# Fitting a nanobody to the surface of a cold-shock domain

The site on this target, a cold-shock domain (CSD) protein from Streptomycetaceae, posed a mixed chemical problem. Acidic side chains, which are costly to strip of water, lay close to exposed nonpolar ones, and a binder had to accommodate both on a small surface of strands and loops.

Target sequence: METGTVRWFDTRHAYGYIAPDDGGPDVAVYYDSVLAPEDDRFLHQGQRVQYDSTVQEFRPVAEHVRPLTL

Starting nanobody: QVQLVESGGGLVQPGGSLRLSCAASGFSFSSSPHTIMGWFRQAPGQGLEAVAAIRVSGTSTYYADSVKGRFTISRDNSKNTLYLQMNSLRAEDTAVYYCAANTGYTGSGYGEYDYWGQGTLVTVSS

All structures and outcomes here came from computational prediction, and none was measured experimentally. A script chose the substitutions, applying each set to the best design so far, the current lead. Substituted residues always belong to the nanobody, and numbering runs sequentially along each chain, without an antibody scheme.

## 1. Pro33 to Arg

Pro33, in CDR1, had no stable contact with the target. With Arg in its place the design ranked about the same, and the starting nanobody remained the current lead.

Arg33 formed salt bridges with target Glu2 and Asp22, but the nanobody's His34 lost its hydrogen bond to Glu2. The gain and the loss may have offset each other.

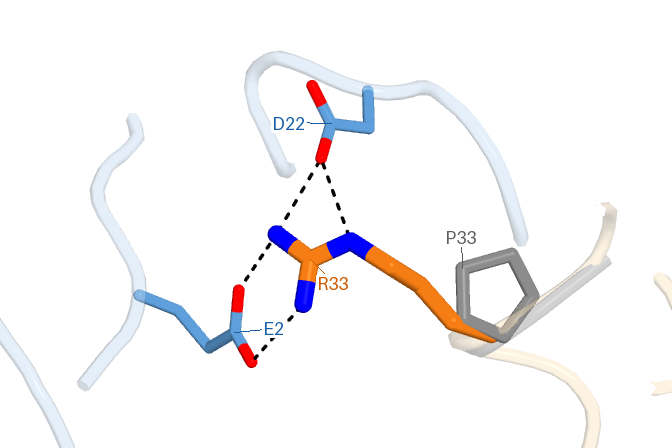
Pro33 to Arg beside target Glu2 and Asp22, with the old side chain in gray, the new one in orange and target residues in blue. Dashes in these pictures mark polar contacts in a single prediction; the text counts only contacts that most of the models share.

## 2. Ala53 to Phe

Ala53, in CDR2, rested against target Phe58. Replacing it with Phe was strongly disfavored by the calculation, and the substitution was dropped.

No reliable binding pose emerged. The small methyl group probably left room for the target's ring, room that a second ring would have taken up.

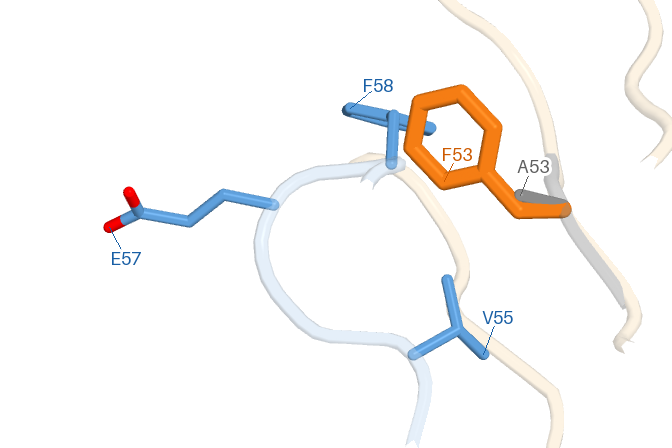
Ala53 to Phe, overlaid on the earlier design's pose, with target Val55, Glu57 and Phe58.

## 3. His34 to Arg

His34, in CDR1, hydrogen-bonded to target Glu2 and lay against both Glu2 and Asp22. The Arg variant was predicted to bind more tightly and became the current lead.

Arg34 made salt bridges to both acids and touched target Pro20. The nanobody's Arg55 also traded its packing against target Ser53 for a hydrogen bond to that residue's backbone. In this background, a full positive charge plausibly suited the two carboxylates better than a mostly neutral imidazole.

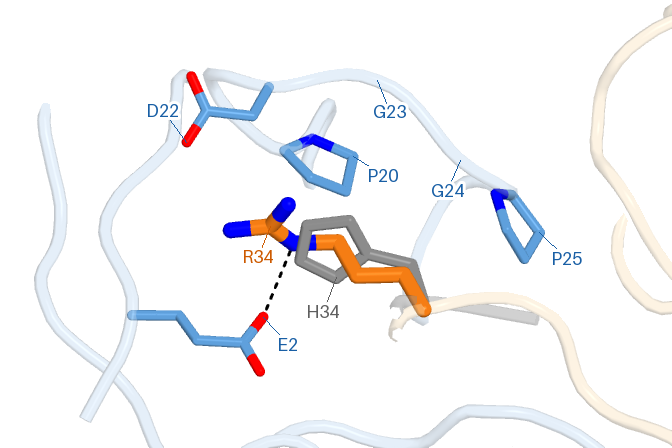
His34 to Arg among target Glu2, Pro20 and the loop from Asp22 to Pro25.

## 4. Asn102 to Val, Tyr110 to Val and Gly111 to Ile

All three positions were in CDR3. Asn102 leaned on target Pro25, and Gly111 grazed target Arg59. Tyr110 hydrogen-bonded to target Trp8 and packed against Trp8, Tyr17 and Asp26. The variant ranked far lower and was discarded.

The complex could not be modelled with confidence. Three beta-branched residues, one replacing a flexible glycine, may have reshaped the loop, although that effect could not be separated from the loss of the tyrosine's contacts.

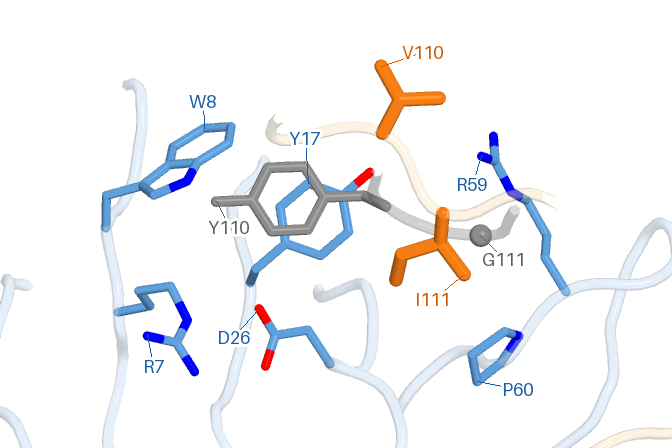
Tyr110 to Val and Gly111 to Ile, with target residues including Trp8, Tyr17, Asp26 and Arg59.

## 5. Pro33 to Arg, Ser57 to Gly and Asn102 to Leu

Neither Pro33 in CDR1 nor Ser57 in CDR2 touched the target consistently, while Asn102 in CDR3 sat against target Pro25. The calculation favored this combination, and all three substitutions entered the current lead.

Arg33 formed a salt bridge with target Glu2, Gly57 made no lasting contact, and Leu102 packed against target Arg59 as well as Pro25. Leucine is a reasonable partner for a proline ring and the aliphatic stem of an arginine, but the added charge or a more flexible CDR2 could also have contributed.

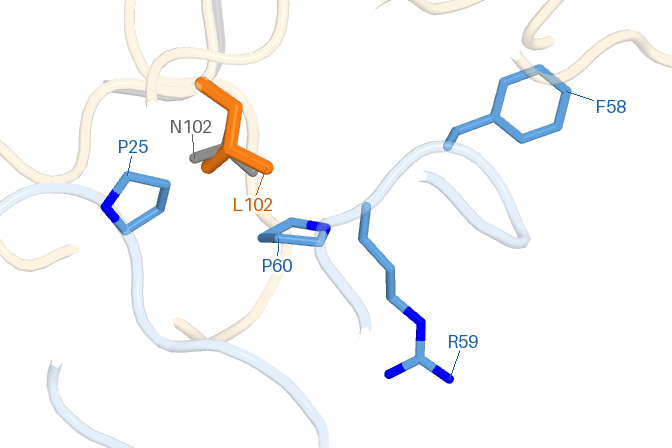
Asn102 to Leu with target Pro25, Phe58, Arg59 and Pro60.

## 6. Arg55 to Trp

From CDR2, Arg55 made a salt bridge to target Glu2 and a hydrogen bond to target Ser53. Predicted binding was weaker with Trp, so Arg stayed.

The indole lay against target Ser53 and Pro60. Elsewhere, the nanobody's Arg34 gained packing with target Asp22 and a hydrogen bond to the Gly23 backbone, and its Ile36 reached target Arg59. These additions apparently did not repay the loss of the arginine's polar interactions.

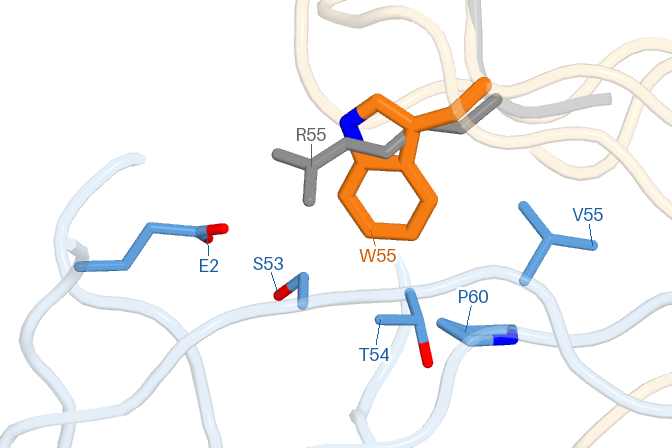
Arg55 to Trp near target Glu2, Ser53, Thr54, Val55 and Pro60.

## 7. Ser60 to Ile, Leu102 to Asn and Thr103 to Ser

Ser60, in CDR2, touched target Thr54 and Val55 and hydrogen-bonded to the Val55 backbone. In CDR3, Leu102 contacted target Pro25 and Arg59, while Thr103 only brushed target Gly24 and Pro25. This set ranked far below the current lead and was not kept.

Ile60 retained the packing but lost the hydrogen bond, Asn102 touched only Pro25, and Ser103 stayed peripheral. The nanobody's Ile36 also lost contact with target Val55. An unsatisfied backbone group and reduced nonpolar contact were both plausible causes.

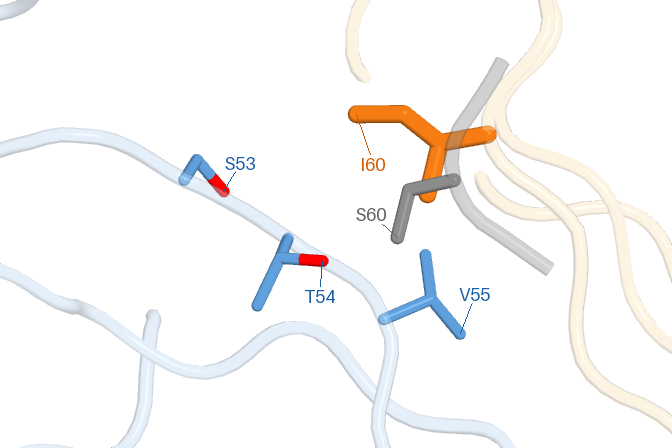
Ser60 to Ile alongside target Ser53, Thr54 and Val55.

## 8. Arg33 to Pro, Arg34 to His and Tyr110 to Phe

Both CDR1 arginines formed salt bridges with target Glu2, and Arg34 also paired with Asp22 and touched Pro20. Tyr110 packed against target Trp8 and Tyr17, with a hydrogen bond to Trp8. The calculation showed no clear preference, leaving the current lead in place.

Pro33 had no consistent partner, His34 rested on Glu2 and Asp22, and Phe110 lay against target Tyr17 and Asp26. The CDR1 salt bridges and the bond to Trp8 thus seemed dispensable here, though opposing effects could have been hidden within the set.

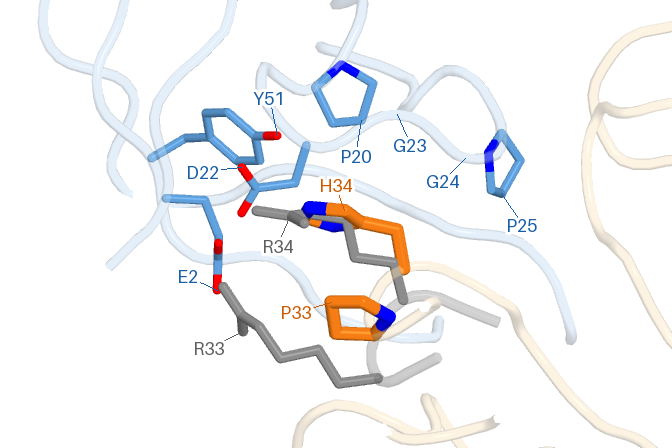
Arg33 to Pro and Arg34 to His, with target residues including Glu2, Pro20 and Asp22.

## 9. Tyr62 to Phe

Tyr62, in CDR2, lay along the target stretch from Val55 to Phe58. Predicted binding was essentially unchanged with Phe, and Tyr was retained.

Phe62 covered the same stretch, which suggested that the ring did the work and the hydroxyl added little.

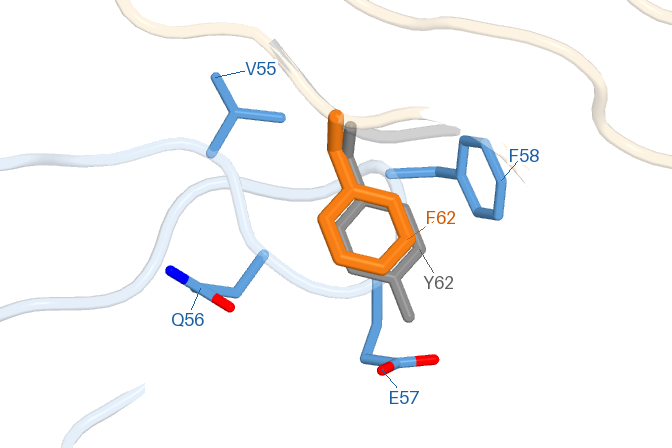
Tyr62 to Phe with target Val55, Gln56, Glu57 and Phe58.

## 10. Arg33 to Asn, Tyr62 to Arg and Tyr110 to Met

Arg33 paired with target Glu2, Tyr62 covered target Val55 through Phe58, and Tyr110 engaged target Trp8 and Tyr17. The variant was predicted to bind far more weakly and was set aside.

There was no trustworthy pose to inspect. Because trial 8 had tolerated losing Arg33, removal of the two aromatic rings was the more likely cause, but no single substitution was isolated.

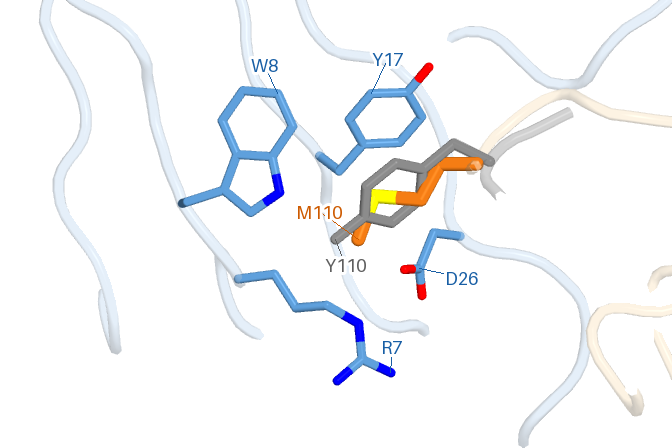
Tyr110 to Met near target Arg7, Trp8, Tyr17 and Asp26.

## 11. Arg55 to Thr, Thr61 to His and Leu102 to Gln

Arg55 bonded to target Glu2 and Ser53, Thr61 in CDR2 skimmed target Val55, and Leu102 met target Pro25 and Arg59. Together the substitutions were disfavored by the calculation, and none was carried forward.

Thr55 touched target Thr54 and Val55, His61 remained marginal, and Gln102 exchanged the leucine's packing for a hydrogen bond to the target Phe58 backbone. The nanobody's Tyr110 gained packing and a backbone hydrogen bond with target Pro60. As in trial 6, losing the Arg55 salt bridge may have outweighed the new contacts, though losing Leu102 could have mattered too.

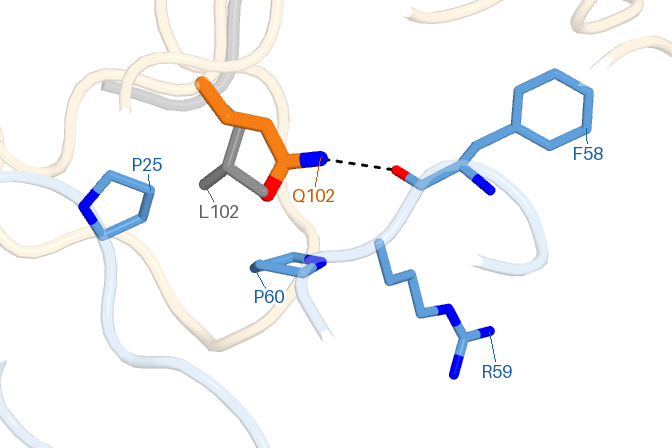
Leu102 to Gln with target Pro25, Phe58, Arg59 and Pro60.

## 12. Arg34 to His, Thr59 to Ser and Tyr110 to Phe

Arg34 bridged target Glu2 and Asp22 and touched Pro20. Thr59, in CDR2, had no regular partner, and Tyr110 contacted target Trp8 and Tyr17. The variant ranked roughly level with the current lead and did not replace it.

His34 packed against Glu2 and Pro20 and hydrogen-bonded to Asp22, which also gained a salt bridge from the nanobody's Arg33. Ser59 found no partner, while Phe110 met target Tyr17, Ala28, Arg59 and Pro60. The CDR1 contacts seemed to have been redistributed, with both acids still engaged.

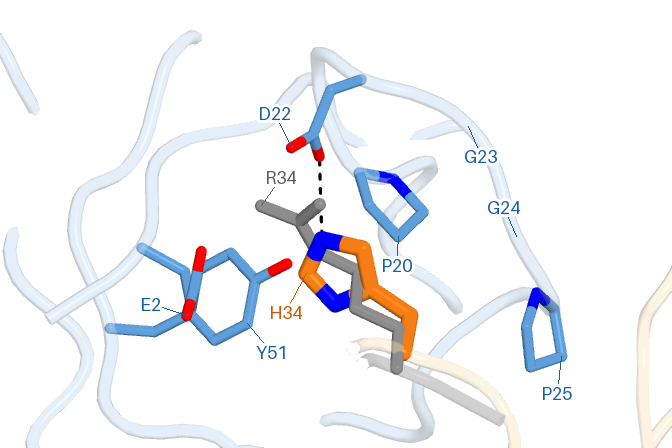
Arg34 to His with target Glu2, Pro20, Asp22 and neighboring residues.

## 13. Arg34 to His

This time Arg34, with its salt bridges to target Glu2 and Asp22 and its contact with Pro20, was replaced alone. The design ranked higher and became the current lead.

His34 again packed against Glu2 and Pro20 and hydrogen-bonded to Asp22. The nanobody's Arg33 now bridged both acids, and its Leu102 reached target Pro60.

The contrast with trial 3 pointed to context. Arg34 had helped beside Pro33, but two adjacent arginines may have competed for the same carboxylates. The result also implied that the other two substitutions in trial 12, singly or together, had cancelled this benefit.

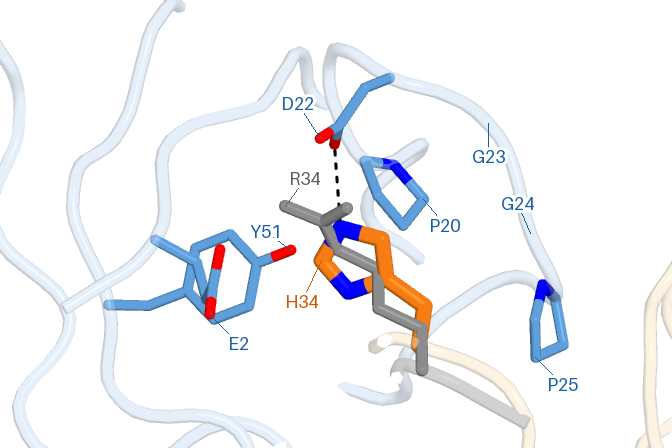
Arg34 to His among target Glu2, Pro20, Tyr51 and the loop from Asp22 to Pro25.

## 14. Tyr113 to Leu

Tyr113, in CDR3, packed against target Phe58 and hydrogen-bonded to its backbone. The calculation heavily disfavored Leu, so Tyr remained.

The variant had no dependable pose. Leucine preserved hydrophobicity but lacked the ring, reach and hydroxyl, any of which may have been needed.

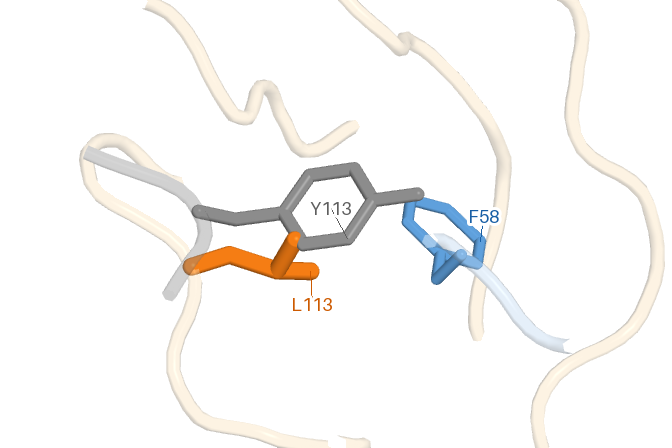
Tyr113 to Leu next to target Phe58.

## 15. Tyr113 to Thr

The same tyrosine, with its packing and backbone hydrogen bond to target Phe58, was changed to Thr. Far weaker binding was predicted, and the current lead stood.

Again the nanobody could not be placed confidently. Taken with the Leu result, this suggested that neither a nonpolar side chain nor a hydroxyl on a short one could stand in for tyrosine's long aromatic shape.

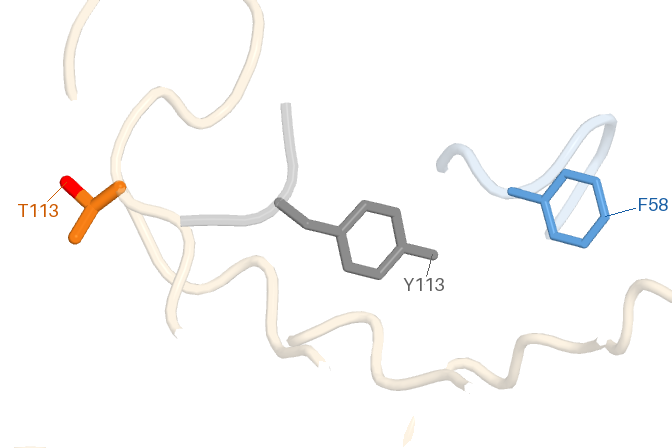
Tyr113 to Thr, overlaid on the earlier design's pose, with target Phe58.

## 16. Ile54 to Leu, Arg55 to Lys and Tyr62 to Ala

Within CDR2, Ile54 made glancing contact with target Val55, Arg55 paired with target Glu2 and touched Ser53, and Tyr62 spanned target Val55 through Phe58. The variant ranked lower and was not adopted.

Leu54 stayed marginal, Lys55 touched Ser53 without a salt bridge, and Ala62 reached only Phe58. The nanobody's Leu102 also lost target Pro60. The missing ion pair and the missing ring were the likeliest costs, in unknown proportion.

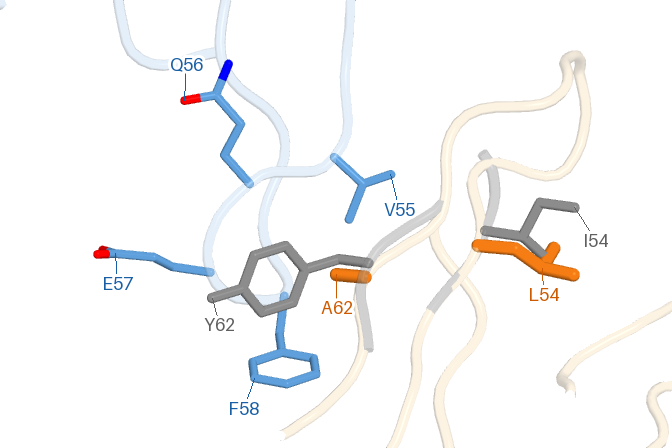
Tyr62 to Ala and Ile54 to Leu, with target Val55 through Phe58.

## The resulting design

The best design overall came from trial 13 and ranked far higher than the start, although its predicted interface was only moderately confident. It carried Pro33 to Arg, Ser57 to Gly and Asn102 to Leu, with position 34 back at His. Since Arg33 alone had made little difference, the gain appeared to require at least one of the other two substitutions.

Final sequence: QVQLVESGGGLVQPGGSLRLSCAASGFSFSSSRHTIMGWFRQAPGQGLEAVAAIRVGGTSTYYADSVKGRFTISRDNSKNTLYLQMNSLRAEDTAVYYCAALTGYTGSGYGEYDYWGQGTLVTVSS

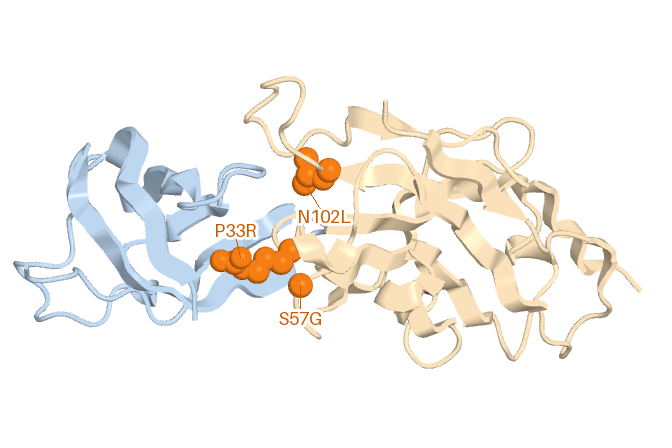
The whole final complex, with the target in pale blue, the nanobody in pale orange and side chains that differ from the start as orange spheres.

## What the predictions favored against this target

Much of the modelled interface centered on target Phe58, surrounded by the nanobody's Ala50, Ala53, Tyr62 and Tyr113. The predictions favored a small residue at 53 and tyrosine at 113, and accepted either Tyr or Phe at 62. Nearby, the best design used nonpolar Ile36 and Leu102 to cover target Val55, Pro25 and Pro60, and small, polar Ser60 to bond to the target backbone, though none of these was tested alone.

At target Glu2 and Asp22, the preferred arrangement was Arg55 plus a single CDR1 arginine, with Arg33 beside His34 in the best design. The hydroxyl of the nanobody's Tyr110 seemed less important, and that residue was not among the final contacts.

The calculations argued against bulk at nanobody position 53, shorter nonaromatic residues at 113, and trading the Arg55 salt bridge for extra packing. With less certainty, because the substitutions came in groups, they also argued against removing the ring at 62, losing the hydroxyl at 60, or loading CDR3 with beta-branched residues.